Mutating a minibinder against a lactose-specific PTS EIIB domain

The target is the PTS EIIB type-3 domain of the PTS system lactose-specific EIICB component from Staphylococcus aureus.

Target sequence: QTNVLVLCAGGGTSGLLANALNKAAEEYHVPVKAAAGGYGAHMDIMKEYQLIILAPQVASNYEDIKQDTDRLGIKLAKTQGAEYIKLTRDGQAALDFVQQQFEN

Starting binder sequence: NLSDKEFDRRIRRILRKYIPLLEKEAKAGSKIARKALRLMRALLKEKNHRAVVHDAIDKIAVVTDEPGISKKVFRIILRFAESAVDVAN

Structure prediction before any mutation:
């Protein structure tokens, strides 16, 4: 099972992509489980995940977070605004996005 | 599942929340806010939002990619798009 953490700027609508991923994972029988979390609180839980996806509001923190994810062997991706909204609406595209992060 | 009438009511409520925020930014000189505002006003005039809302959300969300967009205008447009997706999903 691939555990995915979607990071947002807290207090927002951060669950949309995680919900889209979980719904699509169930529908297409893909072993992906997603959770949403706030930037800052991620340091306590990031070891539990194989991929972290940055929502657009926190994408500028990519380089800072990458130091930690590289050290821990966690994949890191960021999203643009239009891309993020498309993924929240299209679960198959969201699963494809996740799977692509593990392809070299 | 929402009826079409209730779906339209919720989409209109979201539009009425965010349109004034963009109007303020457009009056302050934001051409990007004016672009998003035109798209939101067009959606507001639609009689059956369920048929068109996904395409409209996509077109409005693309505005967040405009070069030079302010953080304030970016957040307004993105929160609109997120709220609309939440109704449409």
């Amino acid at each position: 099972q691939t555990n995915v953490l979607v990071l947002c700027a807290g207090g927002g609508t951060s669950g949309l992509l995680a919900n889209a991923l979980n719904k699509a994972a169930e529908e297409y029988h893909v072993p992906v489980k997603a959770a949403a979390g706030g930037y800052g609180a991620h340091m306590d839980i990031m070891k539990e995940y194989q991929l972290i996806i940055l929502a657009p509001q926190v994408a500028s923190n990519y380089e800072d977070i990458k130091q930690d994810t590289d050290r821990l062997g966690i994949k890191l991706a960021k999203t643009q605004g239009a891309e993020y909204i498309k993924l929240t609406r299209d679960g198959q595209a969201a699963l494809d996005f996740v799977q692509q992060q593990f392809e070299n | 599942n929402l009826s079409d009438k209730e779906f339209d009511r919720r989409i209109r409520r979201i539009l009425r929340k965010y349109i004034p925020l963009l109007e303020k930014e457009a009056k302050a000189g934001s051409k990007i806010a004016r672009k998003a505002l035109r798209l939101m006003r067009a959606l507001l005039k639609e009689k059956n939002h369920r048929a068109v809302v996904h395409d409209a959300i996509d077109k409005i969300a693309v505005v967040t990619d405009e070069p030079g967009i302010s953080k304030k205008v970016f957040r307004i447009i993105l929160r609109f798009a997120e709220s609309a997706v939440d109704v449409a999903n």

All structures and binding outcomes here are computed predictions, untested by experiment.

1. Given p.Leu78Val, the binder is expected to fall far short of the starting design in binding the target. Leu78, on binder helix 4, rests against target Pro56, Gln57 and Ile85, whereas the valine variant has no reliable placement. The shorter, β-branched valine probably cannot span this patch.

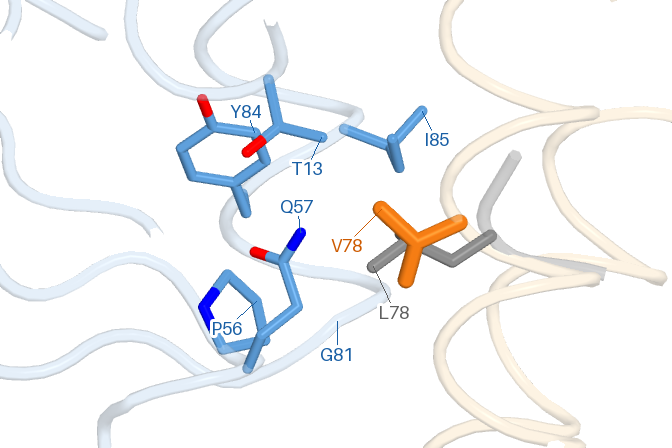
Binder mutation p.Leu78Val (old side chain gray, new orange) with target Thr13, Pro56, Gln57, Gly81, Tyr84 and Ile85 (blue). The close-ups each come from a single predicted structure, whose polar contacts are dashed; the text goes by what most predictions agree on, which may be fewer bonds.

2. The p.Leu37Ala + p.Phe74Leu variant's affinity is estimated to be close to that of the starting design, which is retained. Binder position 37, on helix 2, makes no lasting contact either way. On helix 4, Phe74 lies against target Pro56, while the smaller leucine only grazes target Pro56 and Gln57. Gains elsewhere, including a hydrogen bond from binder Glu82 to target Tyr84, may offset contacts lost by binder His54 and Asn89.

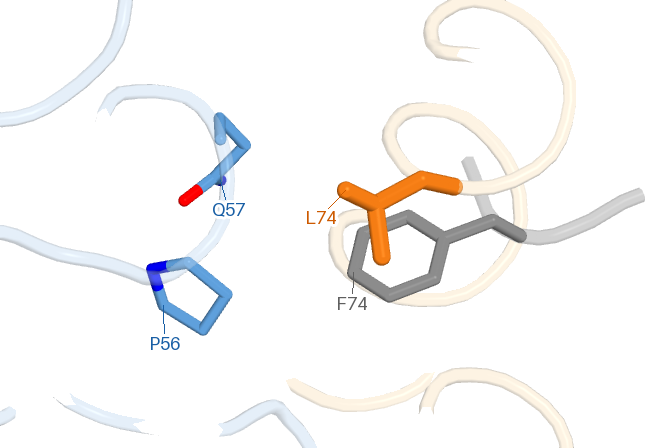
Mutation p.Phe74Leu beside target Pro56 and Gln57.

3. Against the best design so far, p.His54Lys + p.Ala81Trp likely loses heavily on predicted binding. His54, on binder helix 3, meets target Arg89, and Ala81, on helix 4, meets target Ile85. The variant cannot be placed confidently. Lysine may repel the arginine, and tryptophan may overfill the alanine's space.

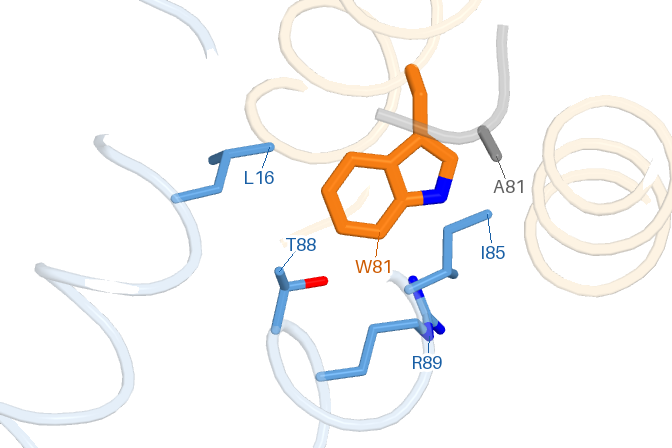
Mutation p.Ala81Trp with target Leu16, Ile85, Thr88 and Arg89.

4. Given p.His54Glu + p.Glu82Phe, the variant is expected to bind far more weakly than the best design so far. Glu82, on binder helix 4, hydrogen-bonds to target Thr13 and lies against target Leu16 and Tyr84. Phenylalanine cannot form that bond, and no clear binding mode remains. The effect of placing glutamate near target Arg89 cannot be judged separately.

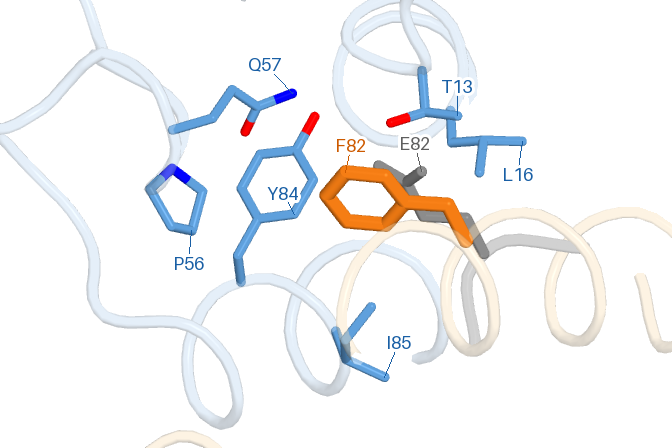
Mutation p.Glu82Phe with target Thr13, Leu16, Pro56, Gln57, Tyr84 and Ile85.

5. The p.Asp65Gln variant's affinity is estimated to be far lower than that of the best design so far. Asp65, on binder helix 3, only brushes target Gln80, Gly81 and Ala82, yet replacing it leaves the docking uncertain. A short carboxylate may suit this spot because a target helix begins here, exposing backbone NH groups.

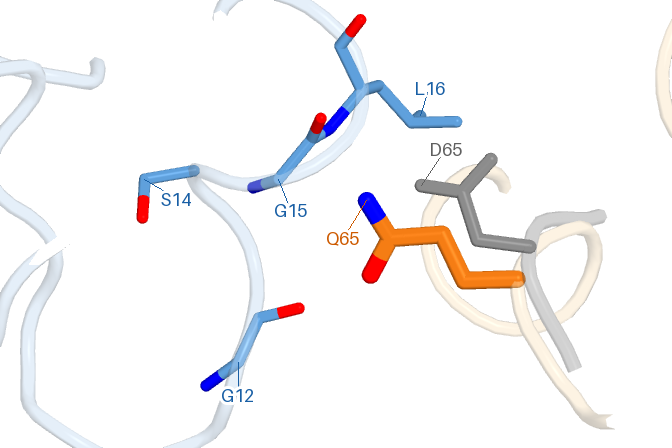
Mutation p.Asp65Gln, old binder superposed on the new pose, with target Gly12, Ser14, Gly15 and Leu16.

6. Against the best design so far, p.Asp58Glu + p.Ala61Ser likely loses by a wide margin on predicted binding. On binder helix 3, Asp58 forms a salt bridge with target Arg89 and Ala61 abuts target Ile85. The variant has no dependable placement. Glutamate's extra length may misalign the bridge, or serine's hydroxyl may suit the nonpolar contact poorly.

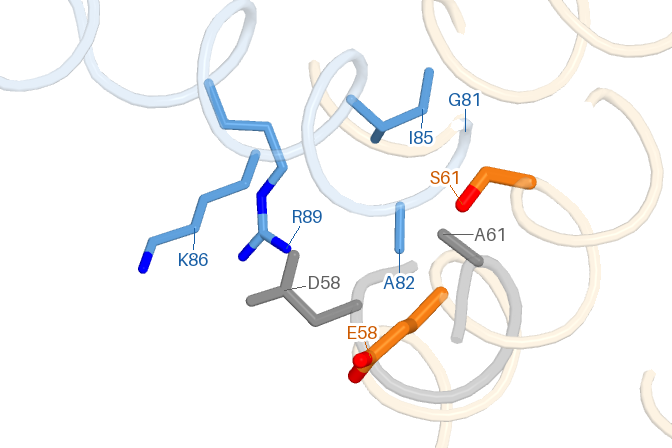
Mutations p.Asp58Glu + p.Ala61Ser with target Gly81, Ala82, Ile85, Lys86 and Arg89.

7. Given p.Ala61Ile, the variant is expected to fall short of the best design so far in binding. The alanine's contact with target Ile85 gives way to an uncertain arrangement. Isoleucine is also nonpolar, so its bulk is the likelier problem.

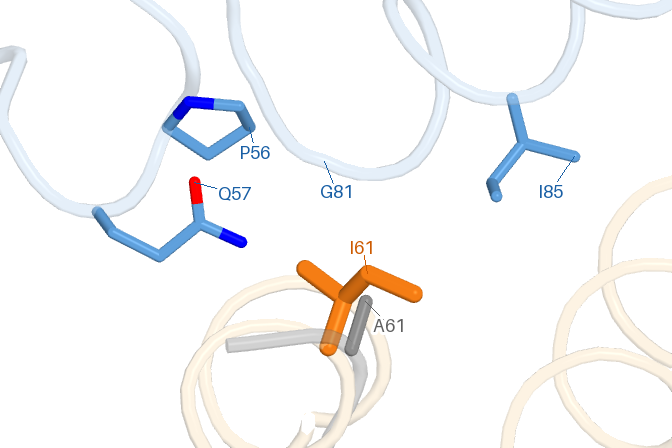
Mutation p.Ala61Ile, binders superposed, with target Pro56, Gln57, Gly81 and Ile85.

8. The affinity of p.Asp58Trp + p.Asp65Arg is estimated to be far below that of the best design so far. The binder gives up two carboxylates, one paired with target Arg89 and one near target Gly81, and no convincing complex emerges. Tryptophan cannot form a salt bridge, and arginine may be disfavored at the positive end of the target helix dipole.

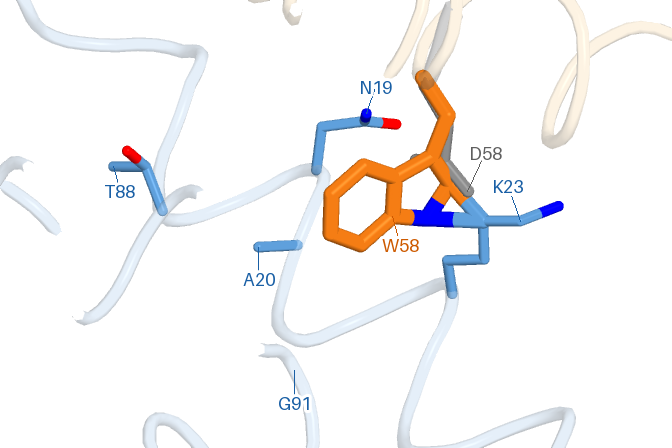
Mutation p.Asp58Trp, binders superposed, with target Asn19, Ala20, Lys23, Thr88 and Gly91.

9. Against the best design so far, p.Phe74Leu + p.Asn89Gln likely wins on predicted binding, and both mutations are carried forward. Binder residue 74 shifts from target Pro56 to Gln57. The binder's terminal residue 89 trades a hydrogen bond with the target Thr88 backbone for glancing contact with target Leu16 and Thr88. Binder Glu82 gains a hydrogen bond to target Tyr84, while binder His54 stops packing against target Arg89. Both shifts also accompany the tie in step 2, so the contacts leave the gain unexplained.

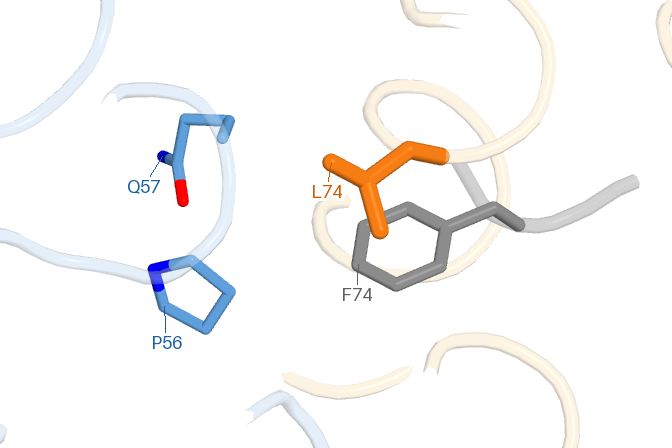
Mutation p.Phe74Leu with target Pro56 and Gln57.

10. Given p.Ala61Leu + p.Leu78His, binding is expected to fall far below that of the best design so far. Both original binder residues touch target Ile85, and the variant's placement is unresolved. Leucine may crowd position 61, while the more polar histidine may fit poorly against target Pro56 and Ile85.

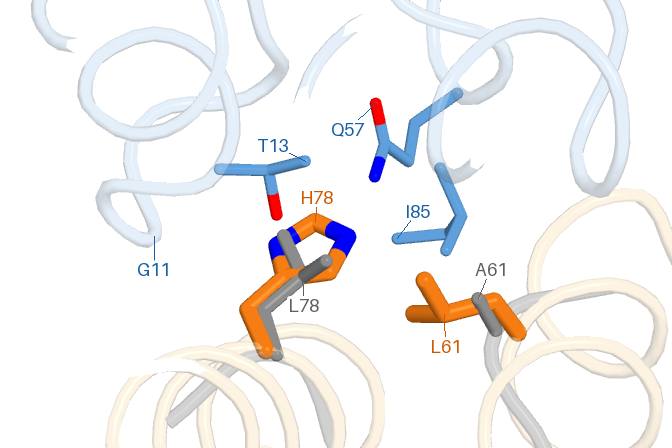
Mutations p.Ala61Leu + p.Leu78His, binders superposed, with target Gly11, Thr13, Gln57 and Ile85.

11. The p.Glu82Ile variant's estimated affinity is probably lower than that of the best design so far. Isoleucine still meets target Leu16 and Tyr84 and adds target Thr13 and Ile85, but cannot hydrogen-bond to the tyrosine. Binder Val85 also loses contact with target Leu16. The added packing may not repay these losses.

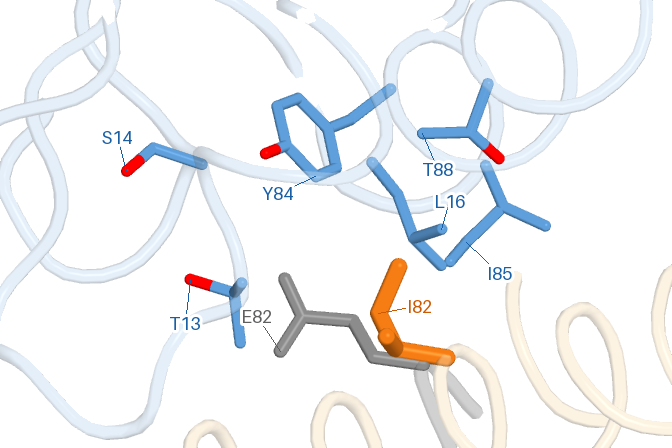
Mutation p.Glu82Ile with target Thr13, Ser14, Leu16, Tyr84, Ile85 and Thr88.

12. Against the best design so far, p.Lys71Ser + p.Glu82Tyr likely ties on predicted binding and is not kept. Binder position 71, on helix 4, loses its faint contact with target Ser60 and Asn61. Binder residue 82 leaves target Leu16 and Tyr84 for target Ile85 and Arg89, and hydrogen-bonds to target Thr88. The binder docks differently, so the tie does not show that tyrosine fits the original site.

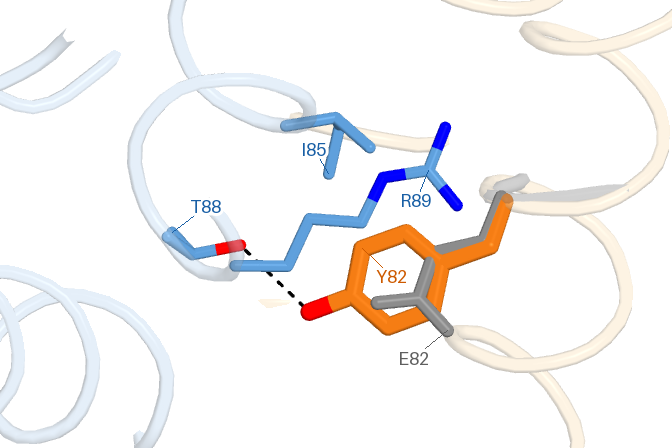
Mutation p.Glu82Tyr, binders superposed, with target Ile85, Thr88 and Arg89.

13. Given p.His54Asp, the variant is expected to surpass the best design so far in binding, and the mutation is kept. Binder His54 at this stage hydrogen-bonds to target Arg89. Aspartate instead makes a salt bridge, a backbone hydrogen bond and packing contact with it, and binder Asp65 gains a hydrogen bond to the target Ala82 backbone. A second negative charge, one helical turn from binder Asp58, plausibly complements the arginine better.

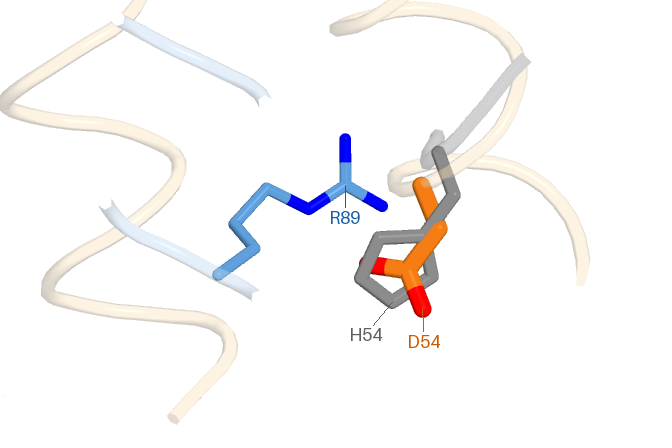
Mutation p.His54Asp beside target Arg89.

14. The p.Asn1Ser + p.Ala84Leu variant's affinity is estimated to be higher than that of the best design so far, and both mutations are kept. Neither binder position, at the N terminus or on helix 4, steadily touches the target before or after. Binder Ile57, Ala61 and Asp65 gain packing against target Arg89, Ala82 and Gly81, respectively, while binder Asp54 retains only its salt bridge. The effect appears indirect, perhaps through adjusted helix packing, and cannot be assigned to either mutation.

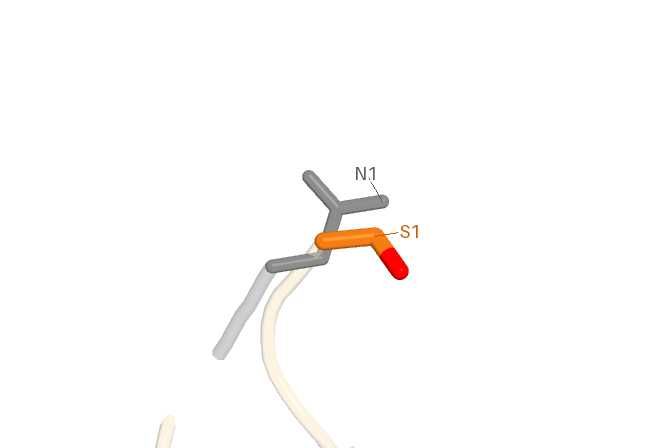
Mutation p.Asn1Ser, with no target residue close enough to draw.

15. Against the best design so far, p.Leu78Met likely ties on predicted binding, so leucine stays. Methionine preserves the contacts with target Pro56, Gln57 and Ile85 and reaches target Tyr84, while binder Glu82 switches its hydrogen bond from that tyrosine to target Thr13. A flexible nonpolar side chain with enough reach seems acceptable here.

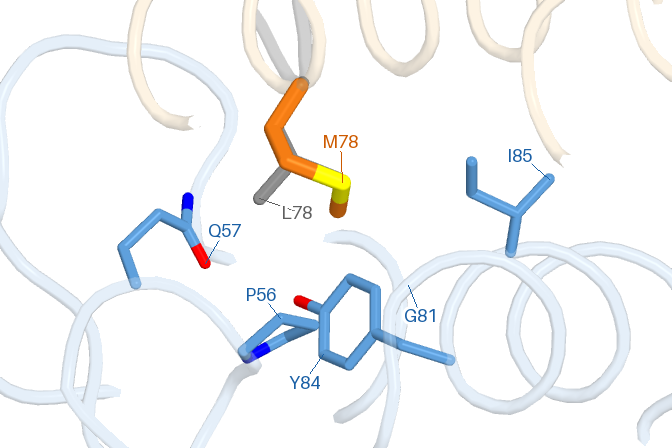
Mutation p.Leu78Met with target Pro56, Gln57, Gly81, Tyr84 and Ile85.

16. Given p.Leu74Val + p.Leu78Ser, the variant is expected to bind far more weakly than the best design so far. Both binder leucines cover target Pro56 and Gln57. Without them the binder repositions, with Val74 against target Gly12 and Ser78 skimming target Thr13 and Leu16. The smaller side chains probably offer too little nonpolar surface to hold the original site.

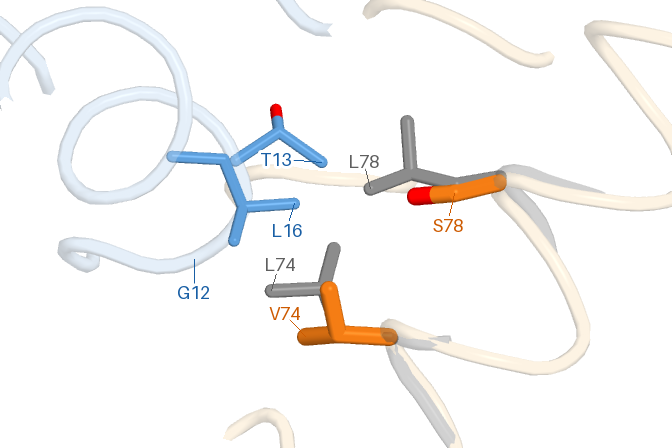
Mutations p.Leu74Val + p.Leu78Ser, binders superposed, with target Gly12, Thr13 and Leu16.

17. The affinity of p.Leu78Val + p.Arg79Glu is estimated to be far below that of the best design so far. The docking changes: binder residue 78 leaves its usual patch for target Arg89, and its helix 4 neighbor 79 loses light contact with target Ala9 and Gly10. Valine's poor showing agrees with step 1, although the charge reversal may contribute.

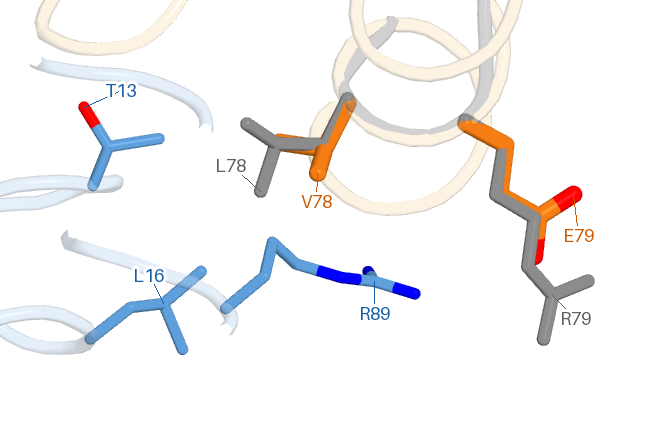
Mutations p.Leu78Val + p.Arg79Glu, binders superposed, with target Thr13, Leu16 and Arg89.

18. Against the best design so far, p.Leu74Asn + p.Val85Trp likely loses heavily on predicted binding. Binder Leu74 covers target Pro56 and Gln57, and Val85, further along helix 4, meets target Leu16 and Arg89. The variant finds no reliable orientation, perhaps because asparagine is too polar or tryptophan too large.

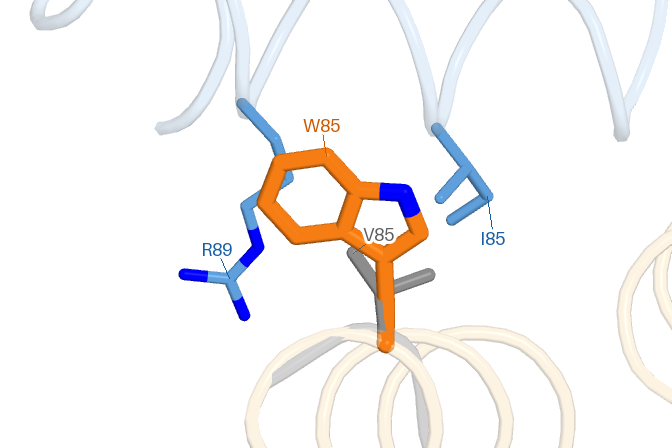
Mutation p.Val85Trp, binders superposed, with target Ile85 and Arg89.

19. Given p.Lys71Glu + p.Val85Ile, the variant is expected to fall far short of the best design so far in binding. Binder Glu71 replaces lysine's glancing contacts with a hydrogen bond to target Ser60, and binder Ile85 keeps valine's partners, target Leu16 and Arg89. Binder helix 3 contacts shift around target Gly81 and Ala82, but nothing here explains so large a drop.

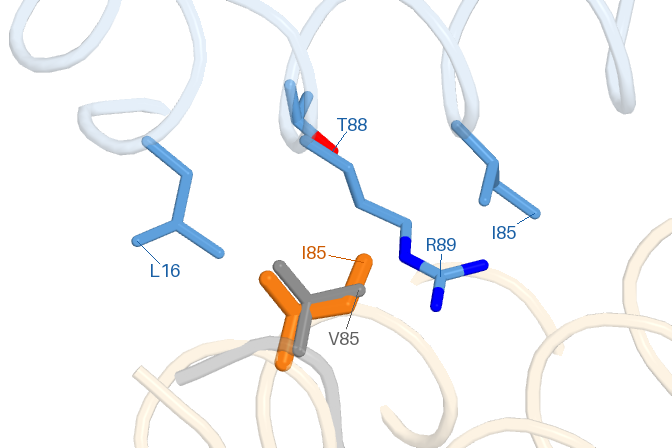
Mutation p.Val85Ile with target Leu16, Ile85, Thr88 and Arg89.

The best design overall comes from step 14 and is predicted to bind far better than the start. It carries p.Asn1Ser + p.His54Asp + p.Phe74Leu + p.Ala84Leu + p.Asn89Gln.

Final binder sequence: SLSDKEFDRRIRRILRKYIPLLEKEAKAGSKIARKALRLMRALLKEKNHRAVVDDAIDKIAVVTDEPGISKKVLRIILRFAESLVDVAQ

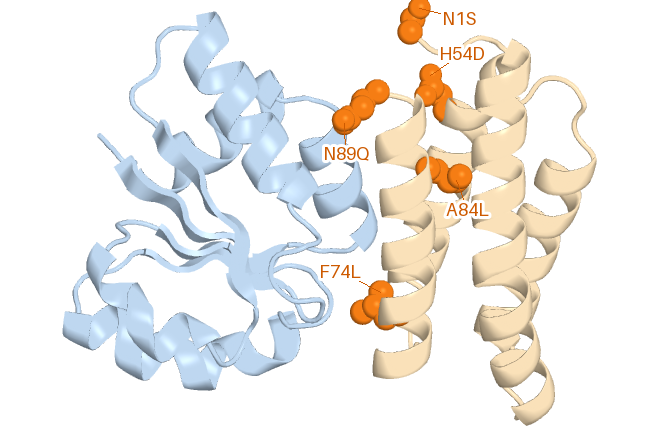
The final complex, with the target pale blue, the binder pale orange and mutated side chains as orange spheres.

The predictions favor a binder that combines well-placed acids with closely fitted nonpolar side chains. On binder helix 3, Asp54 and Asp58 pair with target Arg89, supported by binder Ile57, while binder Asp65 accepts backbone hydrogen bonds from target Gly81 and Ala82. Small alanines at binder positions 61 and 81 accommodate target Ile85.

On binder helix 4, Leu74 covers target Pro56 and Gln57, and leucine or methionine at 78 links that loop to target Ile85. Binder Glu82 hydrogen-bonds to target Ser14 and Tyr84, and binder Val85 fits against target Leu16 and Arg89.

The predictions disfavor shortening binder residue 78, enlarging 61 or replacing the aspartate at 65, and probably a purely nonpolar residue at 82. Paired mutations warn, less certainly, against a positive charge at 54, replacing Asp58, small or polar residues at 74, and added bulk at 81 or 85.